# Editing an antibody Fv against an RNA methyltransferase

The target was an RNA methyltransferase from Alphaproteobacteria.

Target sequence: MAIDEALSARLRDRLAGLEGVSEKKMFGGLCFMVNGHMVAAASRRNGEGRYLFRIGKENADAAARLGQSEPMIHNGRRMSGFYFVDADDCSDADFAEWMSVAVENAFSLPPKP

Starting Fv, numbered sequentially along each chain: VH: QVQLQESGPGLVKPSETLSLTCTVSGFSIRIFRNHWVRQAPGKGLEWLGVIYIGGETEYNTPFTSRLTISVDTSKNQFSLKLSSVTAADTAVYYCARHVGELDHHWGQGTLVTVSS VL: EIVLTQSPDFQSVTPKEKVTITCRASQSAGKYLHWYQQKPDQSPKLLIKHKKELVSGIPSRFSGSGSGTDFTLTINSLEAEDAATYYCQQTFSIPETFGQGTKLEIK

Predicted complex (target, then binder):
């Protein structure tokens, strides 16, 4: 379990130019925040890279249409609006859509001071 | 039932701007990304670009300086503008929501002829 | 950019025969390879998505297979209505690309 620099750089590049971006080690990888709200994280475990996207529970239809994702389960509970995606089987367009929805979700929330 | 329908002028003069609209019924365009594809008479399919639900766009390389894709969520429409057209831009233009896990829809296509 | 090369460009076929169309990608497309059928004056119709997943409503005589760079569309026991042009498409990498097409005609 370690931070994957290439996957993390991809997320960082996608968020370049946005205000309020910060990084935090979480979920066994590197997590990216916008105005204090998680947007996405990347990690690699046993050679398998994955993203975690927070798109919000109102956007479940987008997750369904994108497919190829698993809802996040934490302590036996589904974390609404959080989805794991296999980074090595994620097309450019799917990646862009996941990030677009995740960024919109973060901006829809009140900024954390 | 999801339907996509292209609309716009069928004839455009060289050097002018080709402008098309895709009207979507049955689903909100806000849920998933939308594409434009074209096919010159007797030729193959050419992907033009995509607009994501957040409004960001990506265009095929030959079109980056001439193509604009936009969305109007209140009308459930997305649009294409292609500037400085020539006869080489004569084609059937398709709007599409192609190849997602749950849907794949193409419009019926509209022929746009670029001629004096 | 991933270039898709189909083979053959054209094939004249007899009904009931097995037809194989190939699509080779210049680099891996993963599973994001799809097959369309297009008849004259019609929009493309999706047959197979993600290499091998048969789309609902498409006859079972159509099947797909392949790996990240080499893909095959198979028509087992061709019907007269299968005369059309077939395209592969990759959606793994932007820009999305199509193969040049394979035209099937009935002898």

All structures and effects on binding were computed from a model's assessment of the interface, and none was measured.

## Heavy I53T

Heavy I53T, in CDR-H2, made no appreciable difference in the prediction and was not kept. Isoleucine had packed against target Glu97 and Val101. Threonine preserved the backbone hydrogen bond to Glu97 and exchanged that packing for a side-chain hydrogen bond to the same residue, apparently an even trade.

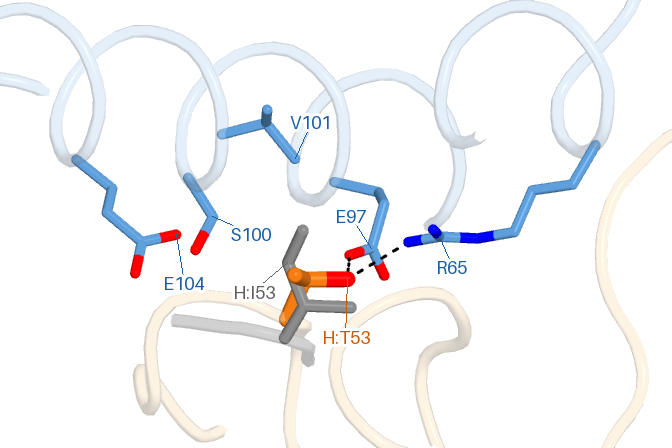
Heavy I53T near target Glu97 and Val101, with the old side chain gray, the new one orange and target residues blue. Here and below, any dashes link polar atoms that lie close in one sampled model; the text counts only contacts that most of the models share.

## Heavy Y52N/E58D

Heavy Y52N/E58D brought a large predicted loss. In CDR-H2, Tyr52 had lain against target Ala93, Ala96 and Glu97, while Glu58 only grazed Ala96. Alanines leave a flat patch on a helix that suits an aromatic ring, so losing the tyrosine was the likelier cause. However, the edits were not separated, and the candidate could not be placed reliably.

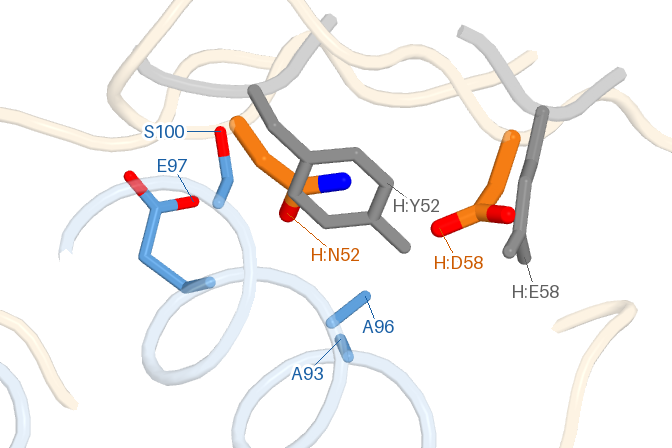
Heavy Y52N/E58D laid onto the earlier pose, beside target Ala93, Ala96 and Glu97.

## Heavy I31R/F32Q

The CDR-H1 pair heavy I31R/F32Q underperformed in silico. Heavy Ile31 had packed against target Asp61 and Arg65, and heavy Phe32 against Arg65 and Leu66. The new arginine only brushed Arg65, perhaps repelled by its charge, and the glutamine found no lasting partner. Heavy Arg30 also lost its salt bridge to target Glu104, and heavy Ile53 its packing. New light-chain contacts evidently did not compensate.

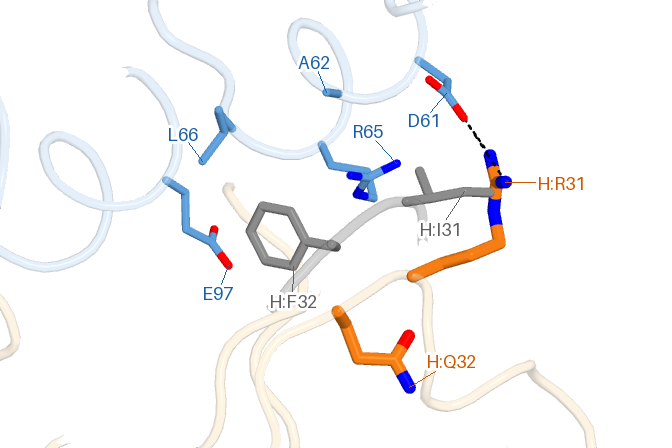
Heavy I31R/F32Q with target Asp61, Arg65 and Leu66.

## Heavy R33F and light I94K

With heavy R33F and light I94K, predicted affinity decreased sharply. Heavy Arg33 had rested on target Ala93, Asp94 and Glu97, forming a salt bridge with Asp94 that phenylalanine cannot make. Light Ile94 had held target Asp92 through packing and a backbone hydrogen bond. No dependable pose emerged, and either edit could have been responsible.

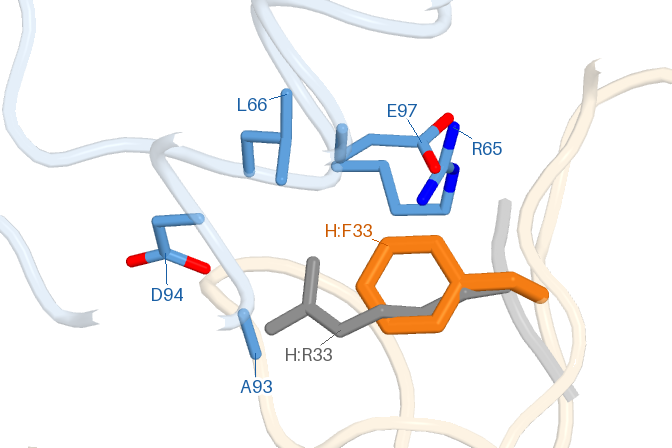
Heavy R33F with target Ala93, Asp94 and Glu97.

## Heavy F27Y/E58M and light F92R

Combining heavy F27Y/E58M with light F92R put the candidate far behind in the prediction. Heavy Phe27 had leaned on target Arg65, and heavy Glu58 was peripheral. Light Phe92, in CDR-L3, had packed against target Ser91 and bonded backbone to backbone with Asp92. Losing that ring may have unsettled the loop, but three edits and an uncertain pose left the cause open.

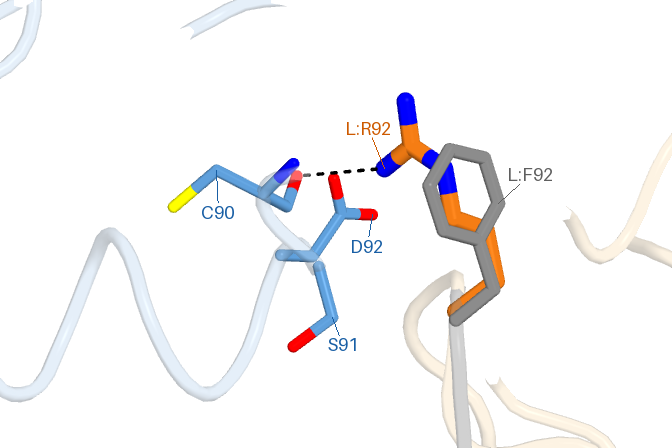
Light F92R with target Cys90, Ser91 and Asp92.

## Heavy F32P

Heavy F32P was predicted to be harmless, but offered no gain and was set aside. Proline touched target Glu97 instead of Arg65 and Leu66. Heavy Ile31, Tyr52 and Ile53 each lost a contact, while light Tyr32 gained a hydrogen bond to target Asp94. An aromatic ring at heavy position 32 therefore seemed dispensable.

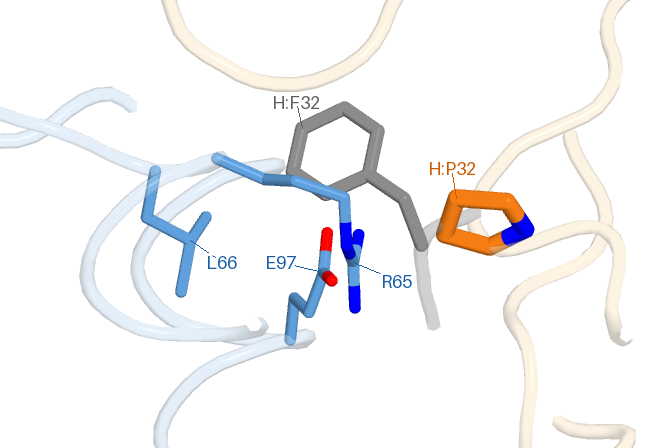
Heavy F32P with target Arg65, Leu66 and Glu97.

## Heavy R33K

Heavy R33K underperformed by a wide margin in silico, and the model could not settle on a complex. Lysine retained the positive charge, so charge alone was apparently insufficient. Arginine's longer reach and flat guanidinium group probably let it pair with target Asp94 while also packing against Ala93 and Glu97.

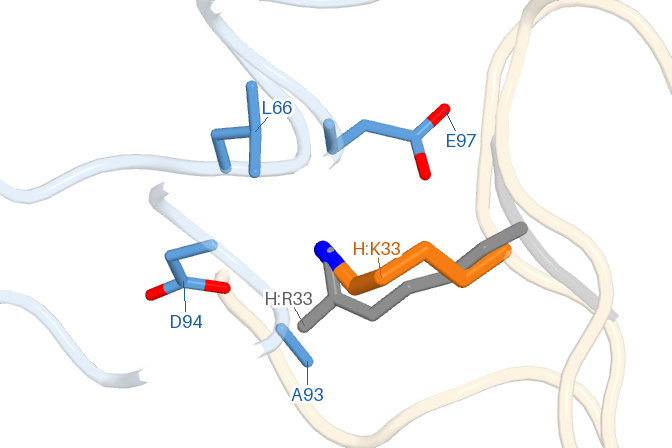
Heavy R33K laid onto the earlier pose, beside target Ala93, Asp94 and Glu97.

## Light K31Y

Light K31Y, in CDR-L1, was predicted to be harmful. Lysine had packed against and hydrogen-bonded to target Gln68, and formed a salt bridge with Asp89. A bulky neutral ring plausibly suited these polar loop residues less well, though the pose was too uncertain to show what it did.

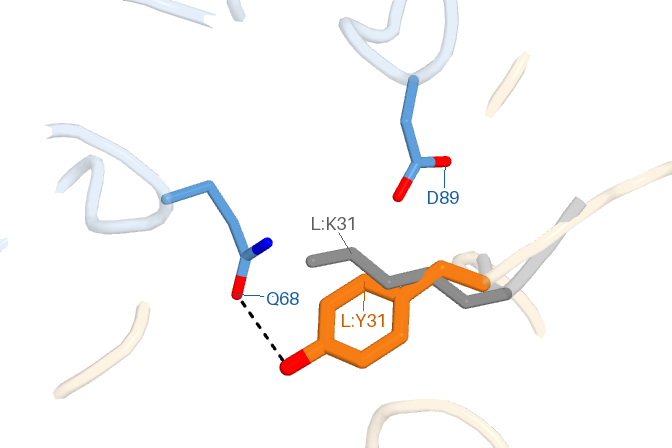
Light K31Y with target Gln68 and Asp89.

## Light Y32E

Light Y32E came out behind in the prediction, leaving the starting Fv as the working design. Tyrosine had hydrogen-bonded to the backbone of target Asp89 and packed against Asp89 and Ser91. Glutamate gave up those contacts and brought a negative charge close to target Asp94, a likely source of repulsion.

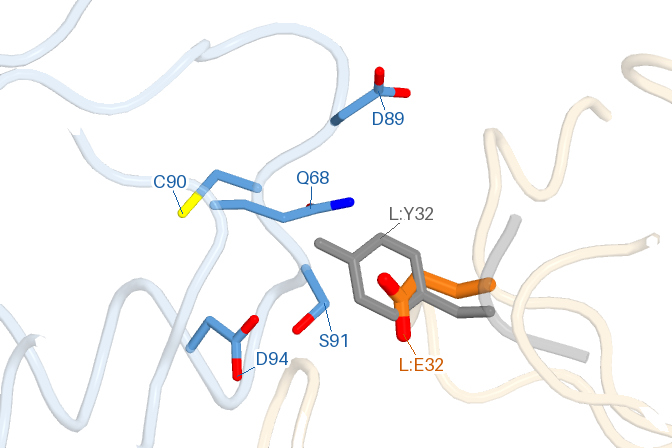
Light Y32E with target Asp89, Ser91 and Asp94.

## Heavy I31L/F32Y/G54S

Heavy I31L/F32Y/G54S gave a predicted gain and became the working design. Heavy Leu31 and Tyr32 both packed against target Arg65, and Leu31 added a backbone hydrogen bond to it. The contacts with target Asp61 and Leu66 disappeared, and heavy Ser54 only skimmed target Ser100, where glycine had made a backbone hydrogen bond.

The salt bridges from heavy Arg30 to target Glu104 and from heavy Asp103 to target Arg65 also went, as did the packing of heavy Ile53 on target Val101. A better fit around Arg65 may have helped, but the contacts did not fully explain the gain, and no single edit could be credited.

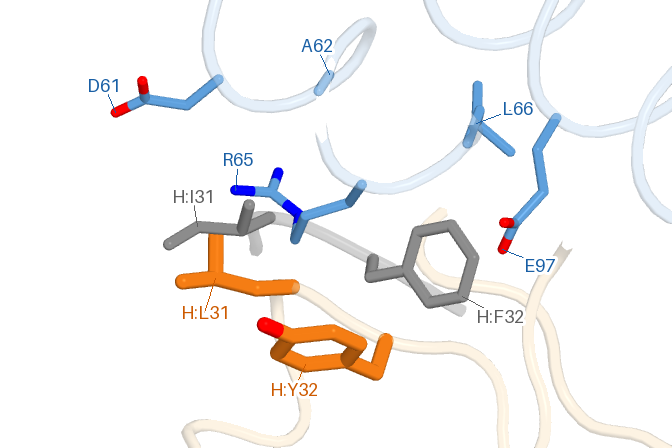
Heavy I31L/F32Y with target Asp61, Arg65 and Leu66.

## Light S93I

Light S93I decreased predicted affinity relative to the new working design. Serine had hydrogen-bonded to target Asp92, whereas isoleucine made only glancing contact. A hydrocarbon side chain presumably left that carboxylate short of a polar partner.

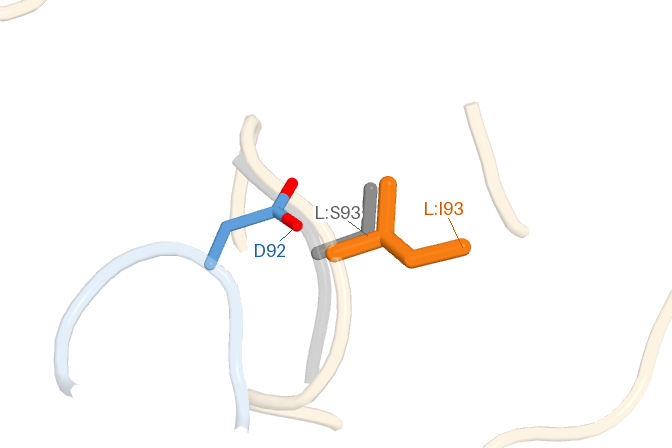
Light S93I with target Asp92.

## Light Y32N

Light Y32N outperformed the working design in silico and was carried forward. Asparagine kept the hydrogen bond to the backbone of target Asp89, but shed tyrosine's packing and the hydrogen bond it had by then formed with target Gln68. Heavy Glu56 also lost its salt bridge to target Arg14. These losses did not explain the gain, though comparison with glutamate suggested that a neutral hydrogen-bond donor suited this acidic site and needed no ring.

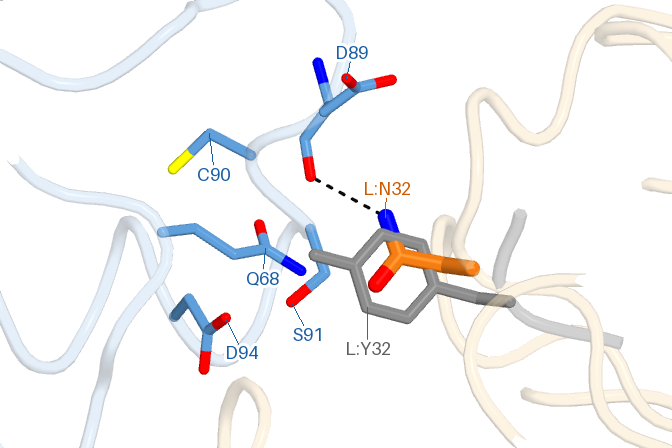
Light Y32N with target Gln68, Asp89 and Ser91.

## Light F92W

For light F92W, the result was a large predicted loss. In the working design, phenylalanine lay along the target loop from Asp88 through Ser91. Tryptophan retained most of that packing and the backbone bond to target Asp92, but lost contact with Asp89. Light Lys31 and Asn32 both lost their hydrogen bonds to Asp89, suggesting that the larger ring disturbed the fit. Salt bridges gained from light Lys31 to target Asp89 and from heavy Glu56 to target Arg14 did not make up for it.

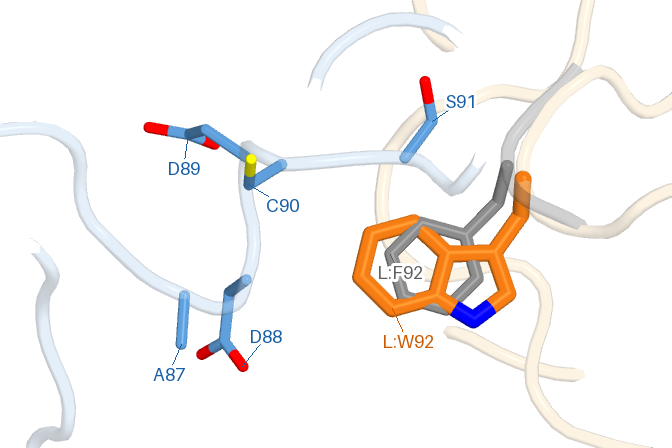
Light F92W with the target stretch from Ala87 to Ser91.

## Heavy L31Y and light F92N

The candidate carrying heavy L31Y and light F92N fell behind in the prediction. Heavy Tyr31 reproduced leucine's contacts with target Arg65. Light Asn92 kept the backbone bond to target Asp92 but none of the loop packing, and light Ser93 lost its hydrogen bond to Asp92. That pointed toward the light-chain edit, although it was never tested alone.

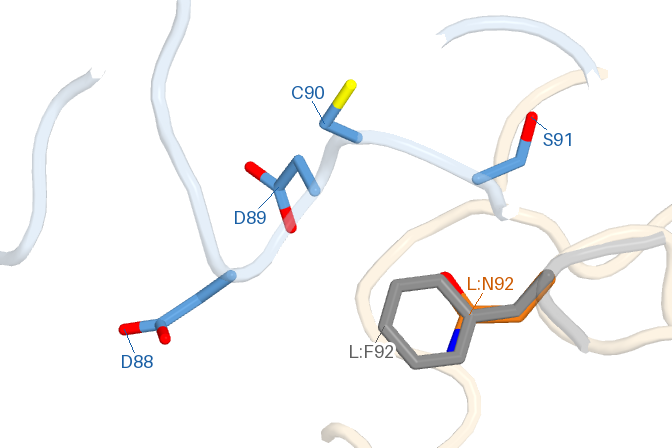
Light F92N with target Asp88, Asp89, Cys90 and Ser91.

## Heavy I53T and light S93K

Together, heavy I53T and light S93K increased predicted affinity, and both were kept. Threonine retained isoleucine's packing and backbone bond to target Glu97 while adding a side-chain hydrogen bond. Lysine replaced serine's hydrogen bond to target Asp92 with packing and a salt bridge, despite approaching the like charge of target Arg10. The earlier neutral result for heavy I53T hinted that lysine mattered more. However, isoleucine no longer had a contact with target Val101 to lose, so either edit could have contributed.

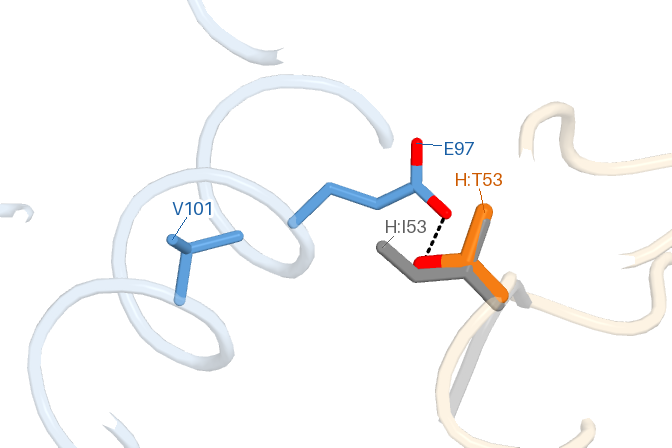
Heavy I53T with target Glu97 and Val101.

## Heavy I31L/F32Y/I53T/G54S and light Y32N/S93K

The best design overall carried these edits and came out far ahead of the starting Fv in the prediction, with a confidently modelled interface.

Final Fv: VH: QVQLQESGPGLVKPSETLSLTCTVSGFSIRLYRNHWVRQAPGKGLEWLGVIYTSGETEYNTPFTSRLTISVDTSKNQFSLKLSSVTAADTAVYYCARHVGELDHHWGQGTLVTVSS VL: EIVLTQSPDFQSVTPKEKVTITCRASQSAGKNLHWYQQKPDQSPKLLIKHKKELVSGIPSRFSGSGSGTDFTLTINSLEAEDAATYYCQQTFKIPETFGQGTKLEIK

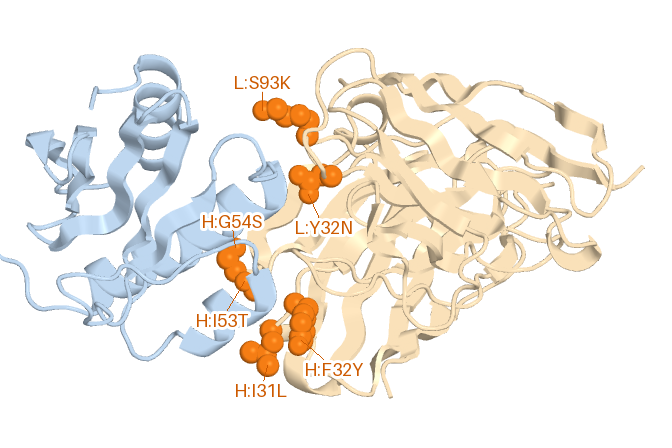
The final complex, with the target pale blue, the binder pale orange and side chains that differ from the start as orange spheres.

The predictions favored a binder built around the target's acidic stretch from Asp88 to Glu97. On its helical part, they called for arginine at heavy 33, which ended up bridging target Asp94 and Glu97. They probably also favored an aromatic ring at heavy 52 over the alanines, while heavy 53 accepted isoleucine or threonine.

Along the target loop, they favored phenylalanine at light 92, lysine at light 31 and a small neutral donor at light 32. Target Asp92 was best met by a hydrogen-bonding or positive side chain at light 93, supported by backbone bonds from light 92 and 94. Near target Arg65, uncharged packing residues at heavy 31 and 32 appeared suitable, with some latitude in shape.

The clearest things to avoid, by these predictions, were lysine at heavy 33 and tryptophan at light 92, conservative as both looked, followed by tyrosine at light 31, an acid at light 32 and a hydrophobic side chain at light 93.